User: The target is the bacterial ribonuclease VapC: MIIADTGFWLALANRRDRWHQAATAWLTQPTEGLITTWPVATETCHLLLSRVGEHAQQAFIHSLRDGAADLFAIDRSHLPRLAELMQQYSDLPMDLADASLVVLAEALGHGRILSTDERDFQTYRWKRHAPFDNQLSTSSPT

The starting minibinder is: NKNDDGDDDDDEEIRRMLRRARRILKRLLKMALRSDDDGAYFVVAAVRASFLREVREVRARNQ

Computed backbone of the complex, before any changes:
Amino acid sequence: MIIADTGFWLALANRRDRWHQAATAWLTQPTEGLITTWPVATETCHLLLSRVGEHAQQAFIHSLRDGAADLFAIDRSHLPRLAELMQQYSDLPMDLADASLVVLAEALGHGRILSTDERDFQTYRWKRHAPFDNQLSTSSPT
Amino acid sequence: NKNDDGDDDDDEEIRRMLRRARRILKRLLKMALRSDDDGAYFVVAAVRASFLREVREVRARNQ
């Protein structure tokens, strides 16, 4: 399963997003499932409602209900690691959604991600030293 | 109908399912691009997931 960040979901909902073509092209590749986190889903809902409209937030939630991506739950046991990550990356800063994706990568044992935030995911490490592999960047040629 | 032939036939069935899925997903994306509904792309993501579930079910039957 490949990780999807907030920017991937937003790029799907906005045909004028510079990542829209890369994100939709990825959807034609039925090679593996998508996974995201509840913090990312929450941030995505908020930004869809404020930037696109209620219909887009509703369509997103219906798609998750219908299994468009798996959802990784964050609970109290994850808080020590989330706090450590947010402290380590305080200069960016790292938000909860990004921290949850690092925790997800650690739970999955890989860092394959679809992200529109090339710079941040080139900087983040999972398991302290392992790089992310942003497959949206490598699939963005015109 | 050899056992080894059965495994090769299953792999070929999965490849055919994935090629069909890719063609349908491309057509659905073209329809979504023609619509003014930005939410249409999330529907495509859900349909994609249903194809992947079908593939997993075929693989599970062959265990």

Every structure and binding outcome here is predicted, not measured. If we make R22G+D38N in the binder, do we lose affinity?

Expert: No, predicted affinity is kept, and the starting design remains the baseline. G22 only grazes target P30, where R22 packed. In the binder's loop, N38 still rests on target A13 and V52 but loses the salt bridge to R15, so that charge pair seems dispensable.

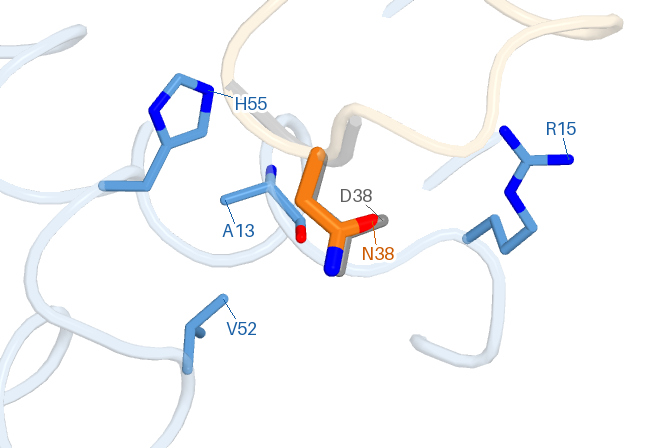
D38N beside target A13, R15, V52 and H55, with the old side chain gray, the new one orange and target residues blue. Here and below, any dashes link polar atoms that lie close in one sampled model; the text goes by what most predictions agree on, which may be fewer bonds.

User: Does L29S+Y41V improve complementarity at the interface?

Expert: No, modelled binding is about the same, so neither mutation is kept. In the binder's first helix, the short S29 hardly reaches target T24 and T28. In its second, V41 keeps target L12 and T24 but loses H20. Smaller side chains appear tolerable here.

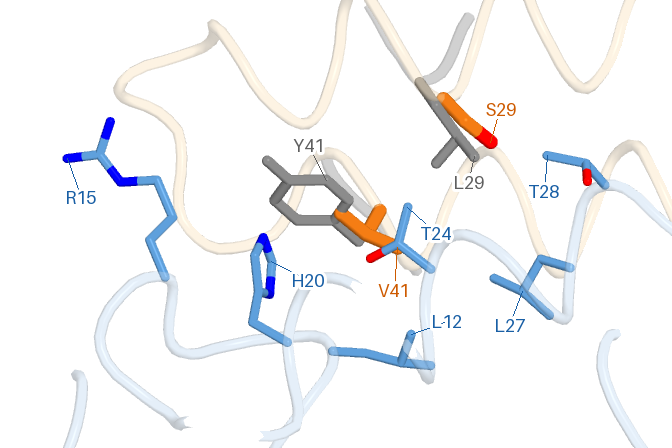
Y41V and L29S with target L12, H20, T24 and T28.

User: Does S35P weaken or strengthen binding?

Expert: It weakens predicted binding and is dropped. The backbone hydrogen bond from binder S35 to target R15 disappears, and binder D38 leaves target A13. Proline restricts the backbone and has no amide hydrogen, either of which could disturb this loop's fit.

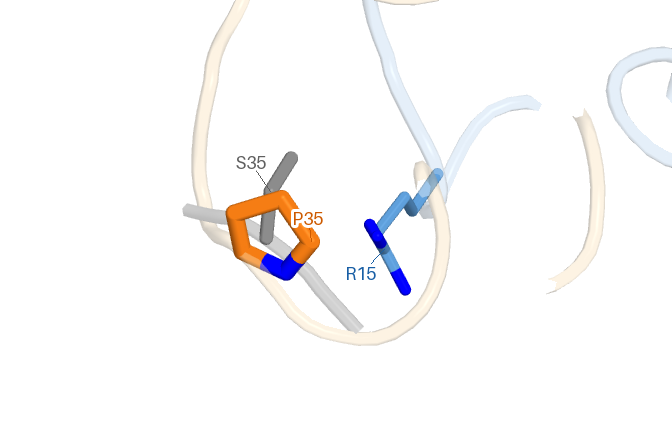
S35P next to target R15.

User: Gain, loss or no change from F42M+L52S?

Expert: No real change is predicted, and the baseline stands. Binder F42 sits in a hydrophobic pocket of target W9, L12, A13, L48, A59 and F60. Methionine, also nonpolar, keeps all but L12 and L48. S52 trades packing against target P30 and E32 for hydrogen bonds to their backbone, which may compensate.

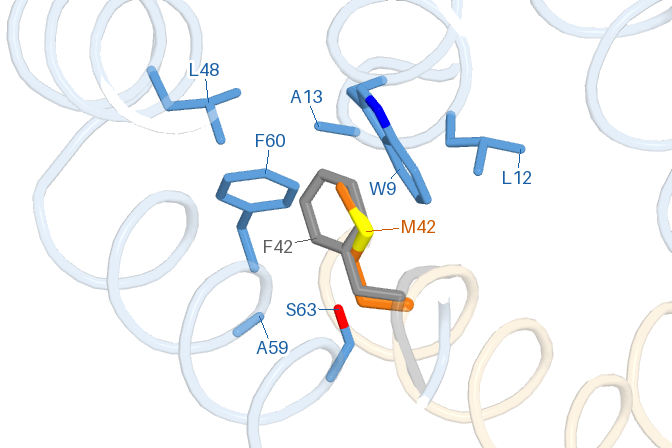
F42M among target W9, L12, A13, L48, A59 and F60.

User: Does A32V+A49V cost us affinity?

Expert: Yes, computed affinity falls, so both alanines stay. Binder position 32 only brushes target R15 either way, while position 49 shifts from target A68 to G67. Branched valine may fit poorly there, though the two mutations are not tested separately.

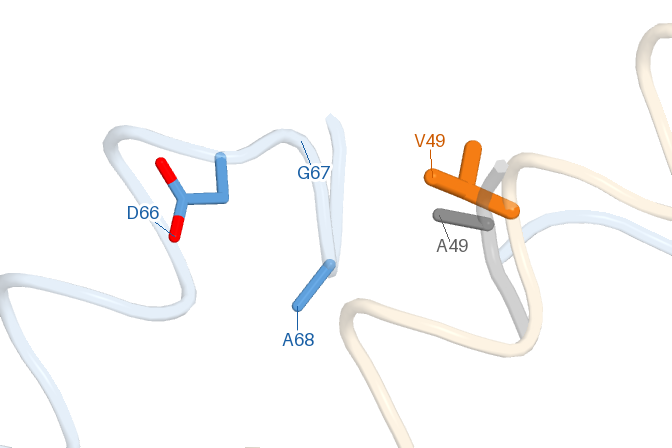
A49V near target D66, G67 and A68.

User: Does A40M improve the fit to the target?

Expert: No, predicted binding is unchanged, as is the baseline. Neither residue makes a lasting target contact from this spot on the second helix.

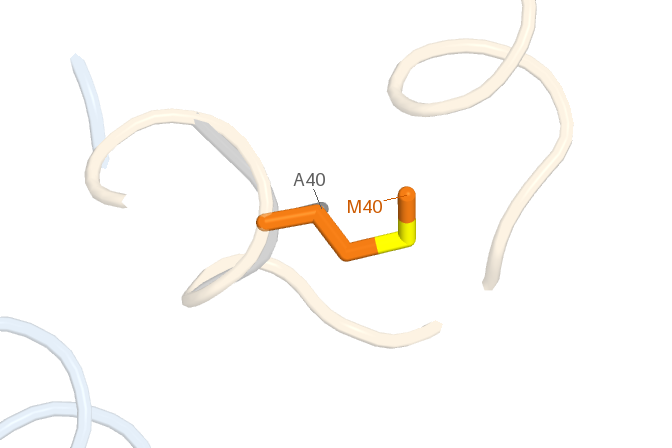
A40M, with no target residue close enough to draw.

User: Does D38H+F42E weaken or strengthen binding?

Expert: It weakens predicted binding greatly and is discarded. The mutant cannot be placed reliably on the target, so its contacts are unknown. A plausible cause is the cost of burying glutamate's charge in the nonpolar pocket that held binder F42, although H38 may contribute.

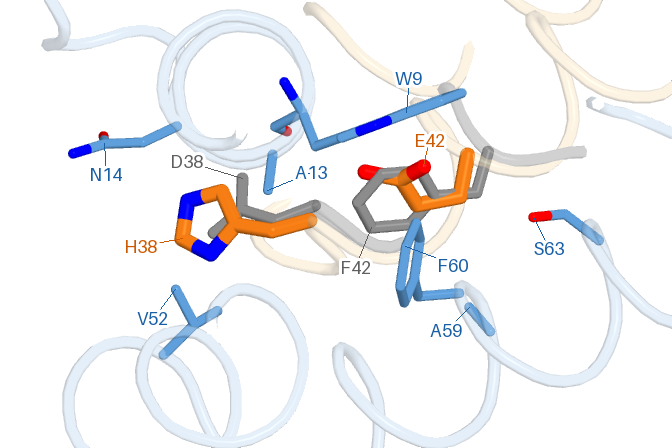
F42E and D38H with target W9, A13, V52, A59 and F60.

User: Gain, loss or no change from L25Y+L52Y?

Expert: A large predicted loss, so the leucines stay. Y25 keeps target T28 and adds P30 and a hydrogen bond to the L27 backbone. Y52 keeps target E32 but swaps P30 for G33. Meanwhile, binder A21 and R22 lose target P30, and binder K26 loses target T28. The bulky rings may push the first helix out of place.

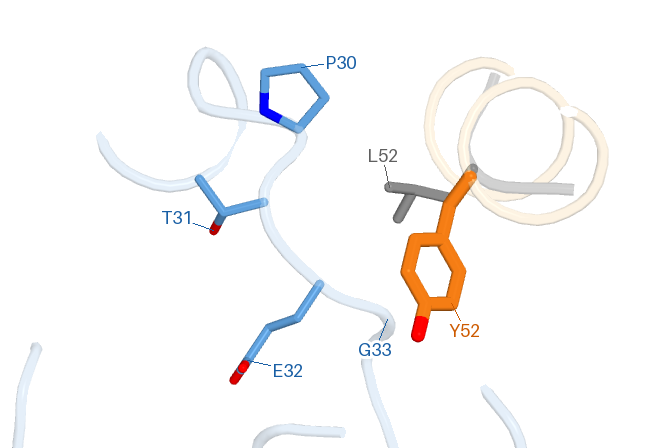
L52Y beside target P30, T31, E32 and G33.

User: If we make L25R+D38L, do we lose affinity?

Expert: Yes, expected affinity falls sharply, and the baseline holds. Binder position 25 moves from target T28 to P30, which binder L18, A21 and R22 all lose. L38 keeps target V52 but gives up A13 and the R15 salt bridge. Since the D38N mutant tolerates losing that bridge, the disturbed first helix is the likelier cause.

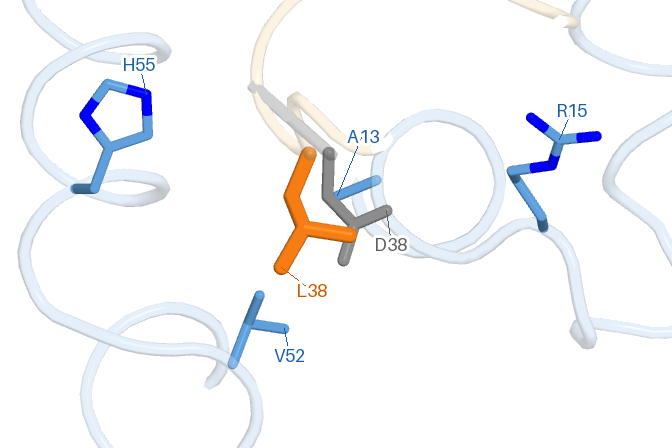
D38L with target A13, R15, V52 and H55.

User: Does F42Y improve complementarity?

Expert: No, modelled binding is level, so F42 stays. Tyrosine touches the same pocket residues and adds a hydrogen bond to the backbone of target W9. That bond may merely repay the cost of burying a hydroxyl.

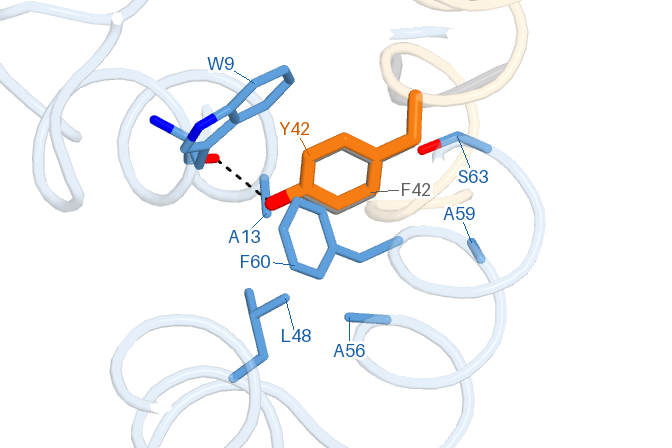
F42Y among target W9, A13, L48, A59 and F60.

User: Does L29K weaken or strengthen binding?

Expert: It strengthens predicted binding, and this mutant becomes the baseline. K29 lies against target T24 and T28 as leucine did, while binder D38 loses target A13, so the contacts do not explain the gain. Lysine's hydrocarbon stem and charged tip may suit this partly polar surface.

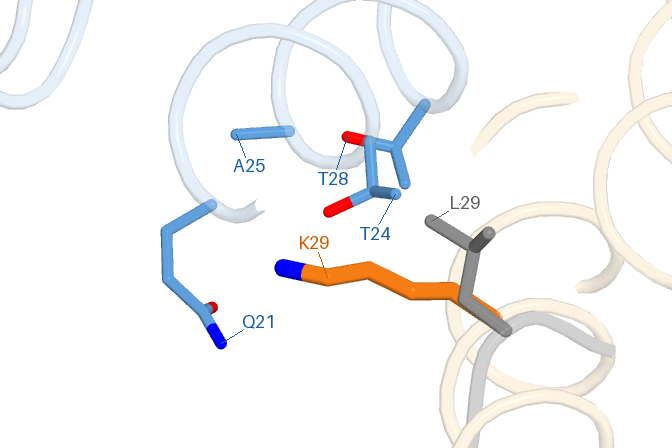
L29K alongside target Q21, T24, A25 and T28.

User: Gain, loss or no change from Y41L+A45G?

Expert: A predicted loss, so neither is carried forward. L41 keeps target L12 and T24 and exchanges H20 for L27. G45 scarcely reaches target L27, where alanine packed. The earlier Y41V mutant holds steady, which casts suspicion on glycine: it removes a methyl group and tends to destabilize helices.

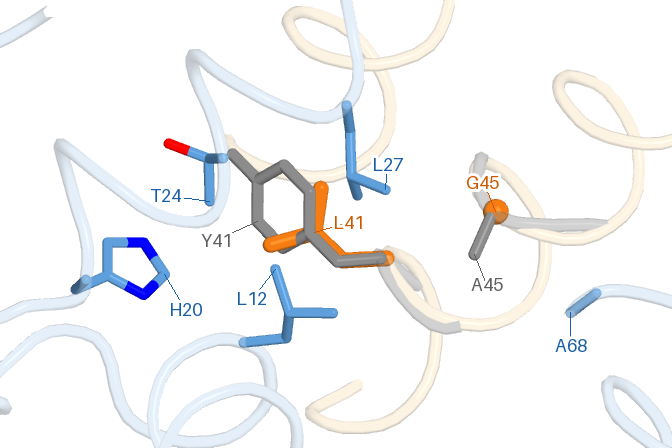
Y41L and A45G with target L12, H20, T24, L27 and A68.

User: Do we give up affinity with F42Q+A45M?

Expert: Yes, computed affinity drops steeply, and the mutant is set aside. No reliable bound arrangement emerges. Polar glutamine probably suits the hydrophobic pocket poorly, and methionine may crowd target L27 where alanine fitted, but their effects cannot be separated.

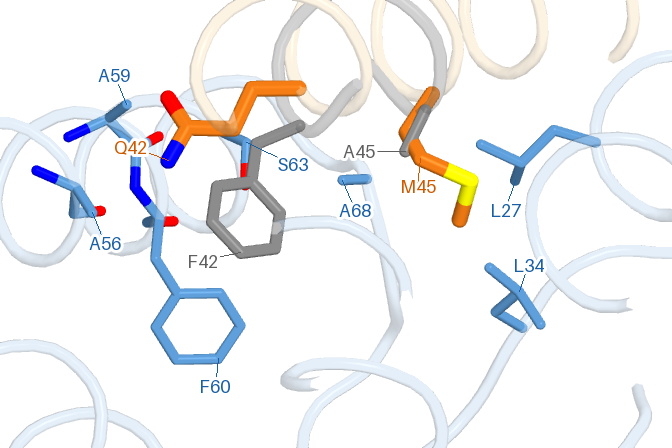
F42Q and A45M laid onto the baseline's pose, with target L27, L34, A59, F60 and A68.

User: Does L18Q make the interface more complementary?

Expert: No, predicted binding is much the same, so L18 stays. Leucine packs against target P30, whereas glutamine only skims P30 and T31. This contact alone seems to matter little.

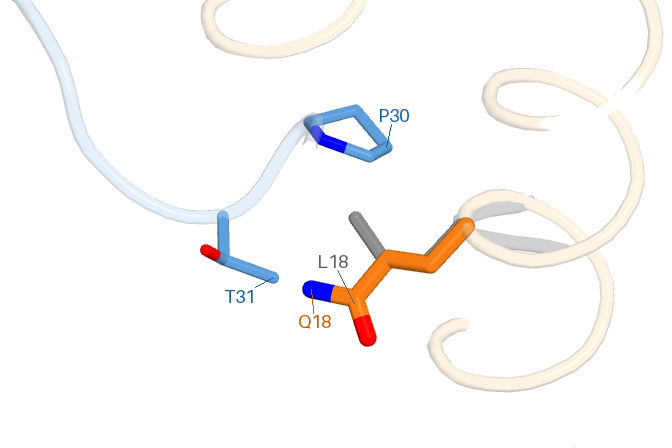
L18Q near target P30 and T31.

User: Does R48K weaken or strengthen binding?

Expert: It weakens modelled binding, so R48 is retained. Arginine hydrogen-bonds to the backbone of target L27, Q29 and E32. Lysine still packs against target W26 and L27, but bonds to the backbone of W26 and Q29. Arginine's broad guanidinium group probably spans this turn in a way that lysine's amine cannot.

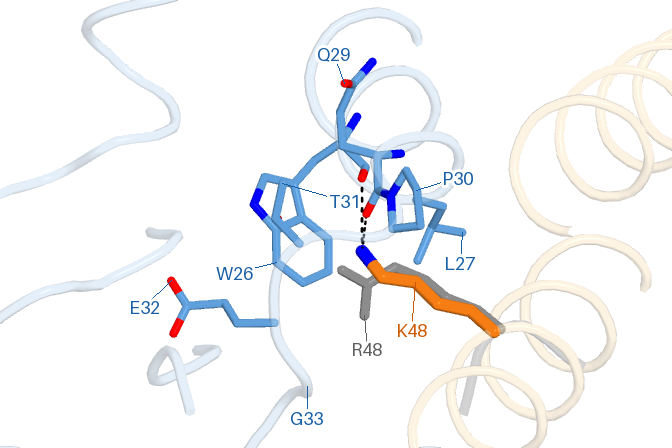
R48K with target W26, L27, Q29 and E32.

User: Gain, loss or no change from L33D+V44L?

Expert: A predicted gain, and both mutations join the baseline. D33 keeps the backbone hydrogen bond to target R15 and may offer it a favorable nearby charge. L44 meets target L27 as valine did, perhaps more snugly. Binder K29 also gains a hydrogen bond to target Q21 and packing on A25, and binder Y41 now hydrogen-bonds to target R15. Neither mutation can be credited alone.

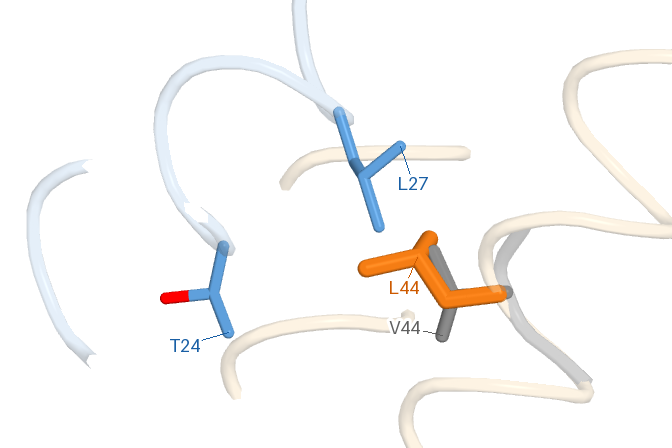
V44L beside target T24 and L27.

User: If we make E12A+D38P, do we lose affinity?

Expert: No, predicted affinity holds, and the baseline is unchanged. Binder position 12 has no stable target contact either way. P38 keeps target V52 and adds H55 while losing the R15 salt bridge, again suggesting that the bridge is optional.

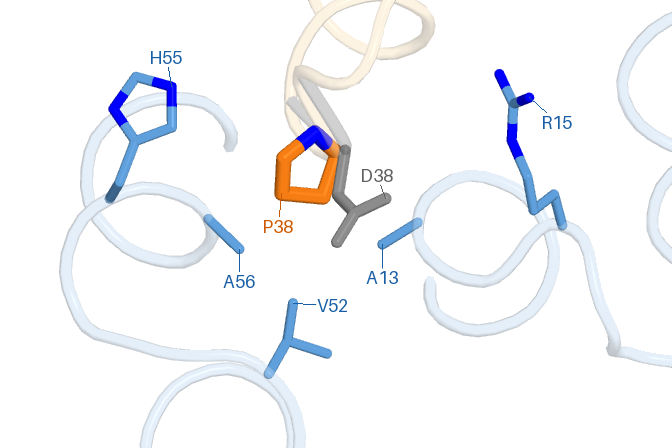
D38P with target R15, V52 and H55.

User: Does N3R weaken or strengthen binding?

Expert: Neither; computed binding is steady, and N3 stays. This position near the binder's N-terminus makes no persistent target contact with either side chain.

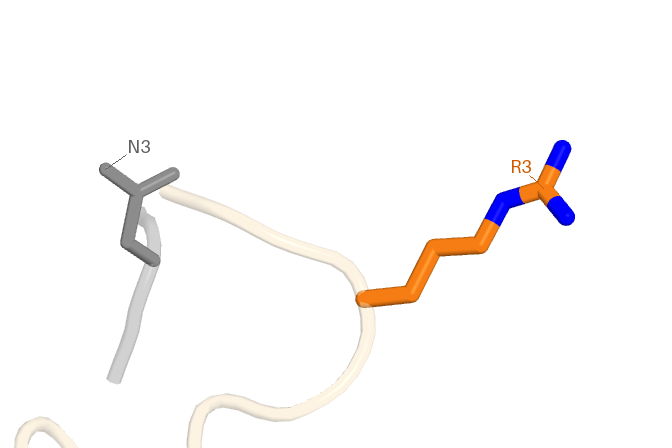
N3R, with the old binder laid onto the new pose and no target residue close enough to draw.

User: Which design is best overall?

Expert: The one carrying L29K+L33D+V44L, which has a confidently modelled interface and is predicted to bind far better than the start.

Its sequence is: NKNDDGDDDDDEEIRRMLRRARRILKRLKKMADRSDDDGAYFVLAAVRASFLREVREVRARNQ

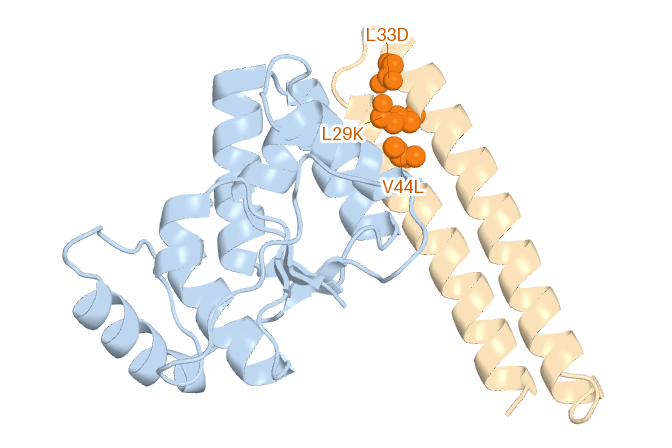
The whole final complex, with the target pale blue, the binder pale orange and the side chains changed by L29K+L33D+V44L as orange spheres.

User: What does this target want from a binder?

Expert: The predictions favor a second helix anchored by a large, mostly nonpolar residue at binder position 42, in the pocket around target W9 and F60. Phenylalanine or tyrosine serves, and apparently methionine too. They also favor arginine at binder position 48 to engage the target backbone from L27 to E32, with alanines kept at binder positions 45 and 49.

On the first helix, they favor lysine at 29 and preserved packing against target T28 and P30. Binder D33 and L44 are favored as a pair, and the loop at binder S35 does best with its backbone bond to target R15 intact. The salt bridge from binder D38 appears optional.

The predictions argue against proline at binder position 35 and lysine at 48. With less certainty, because these changes come in pairs, they also disfavor charged or strongly polar residues at 42, tyrosine or arginine at 25, tyrosine at 52, and departures from alanine's size at 45 and 49.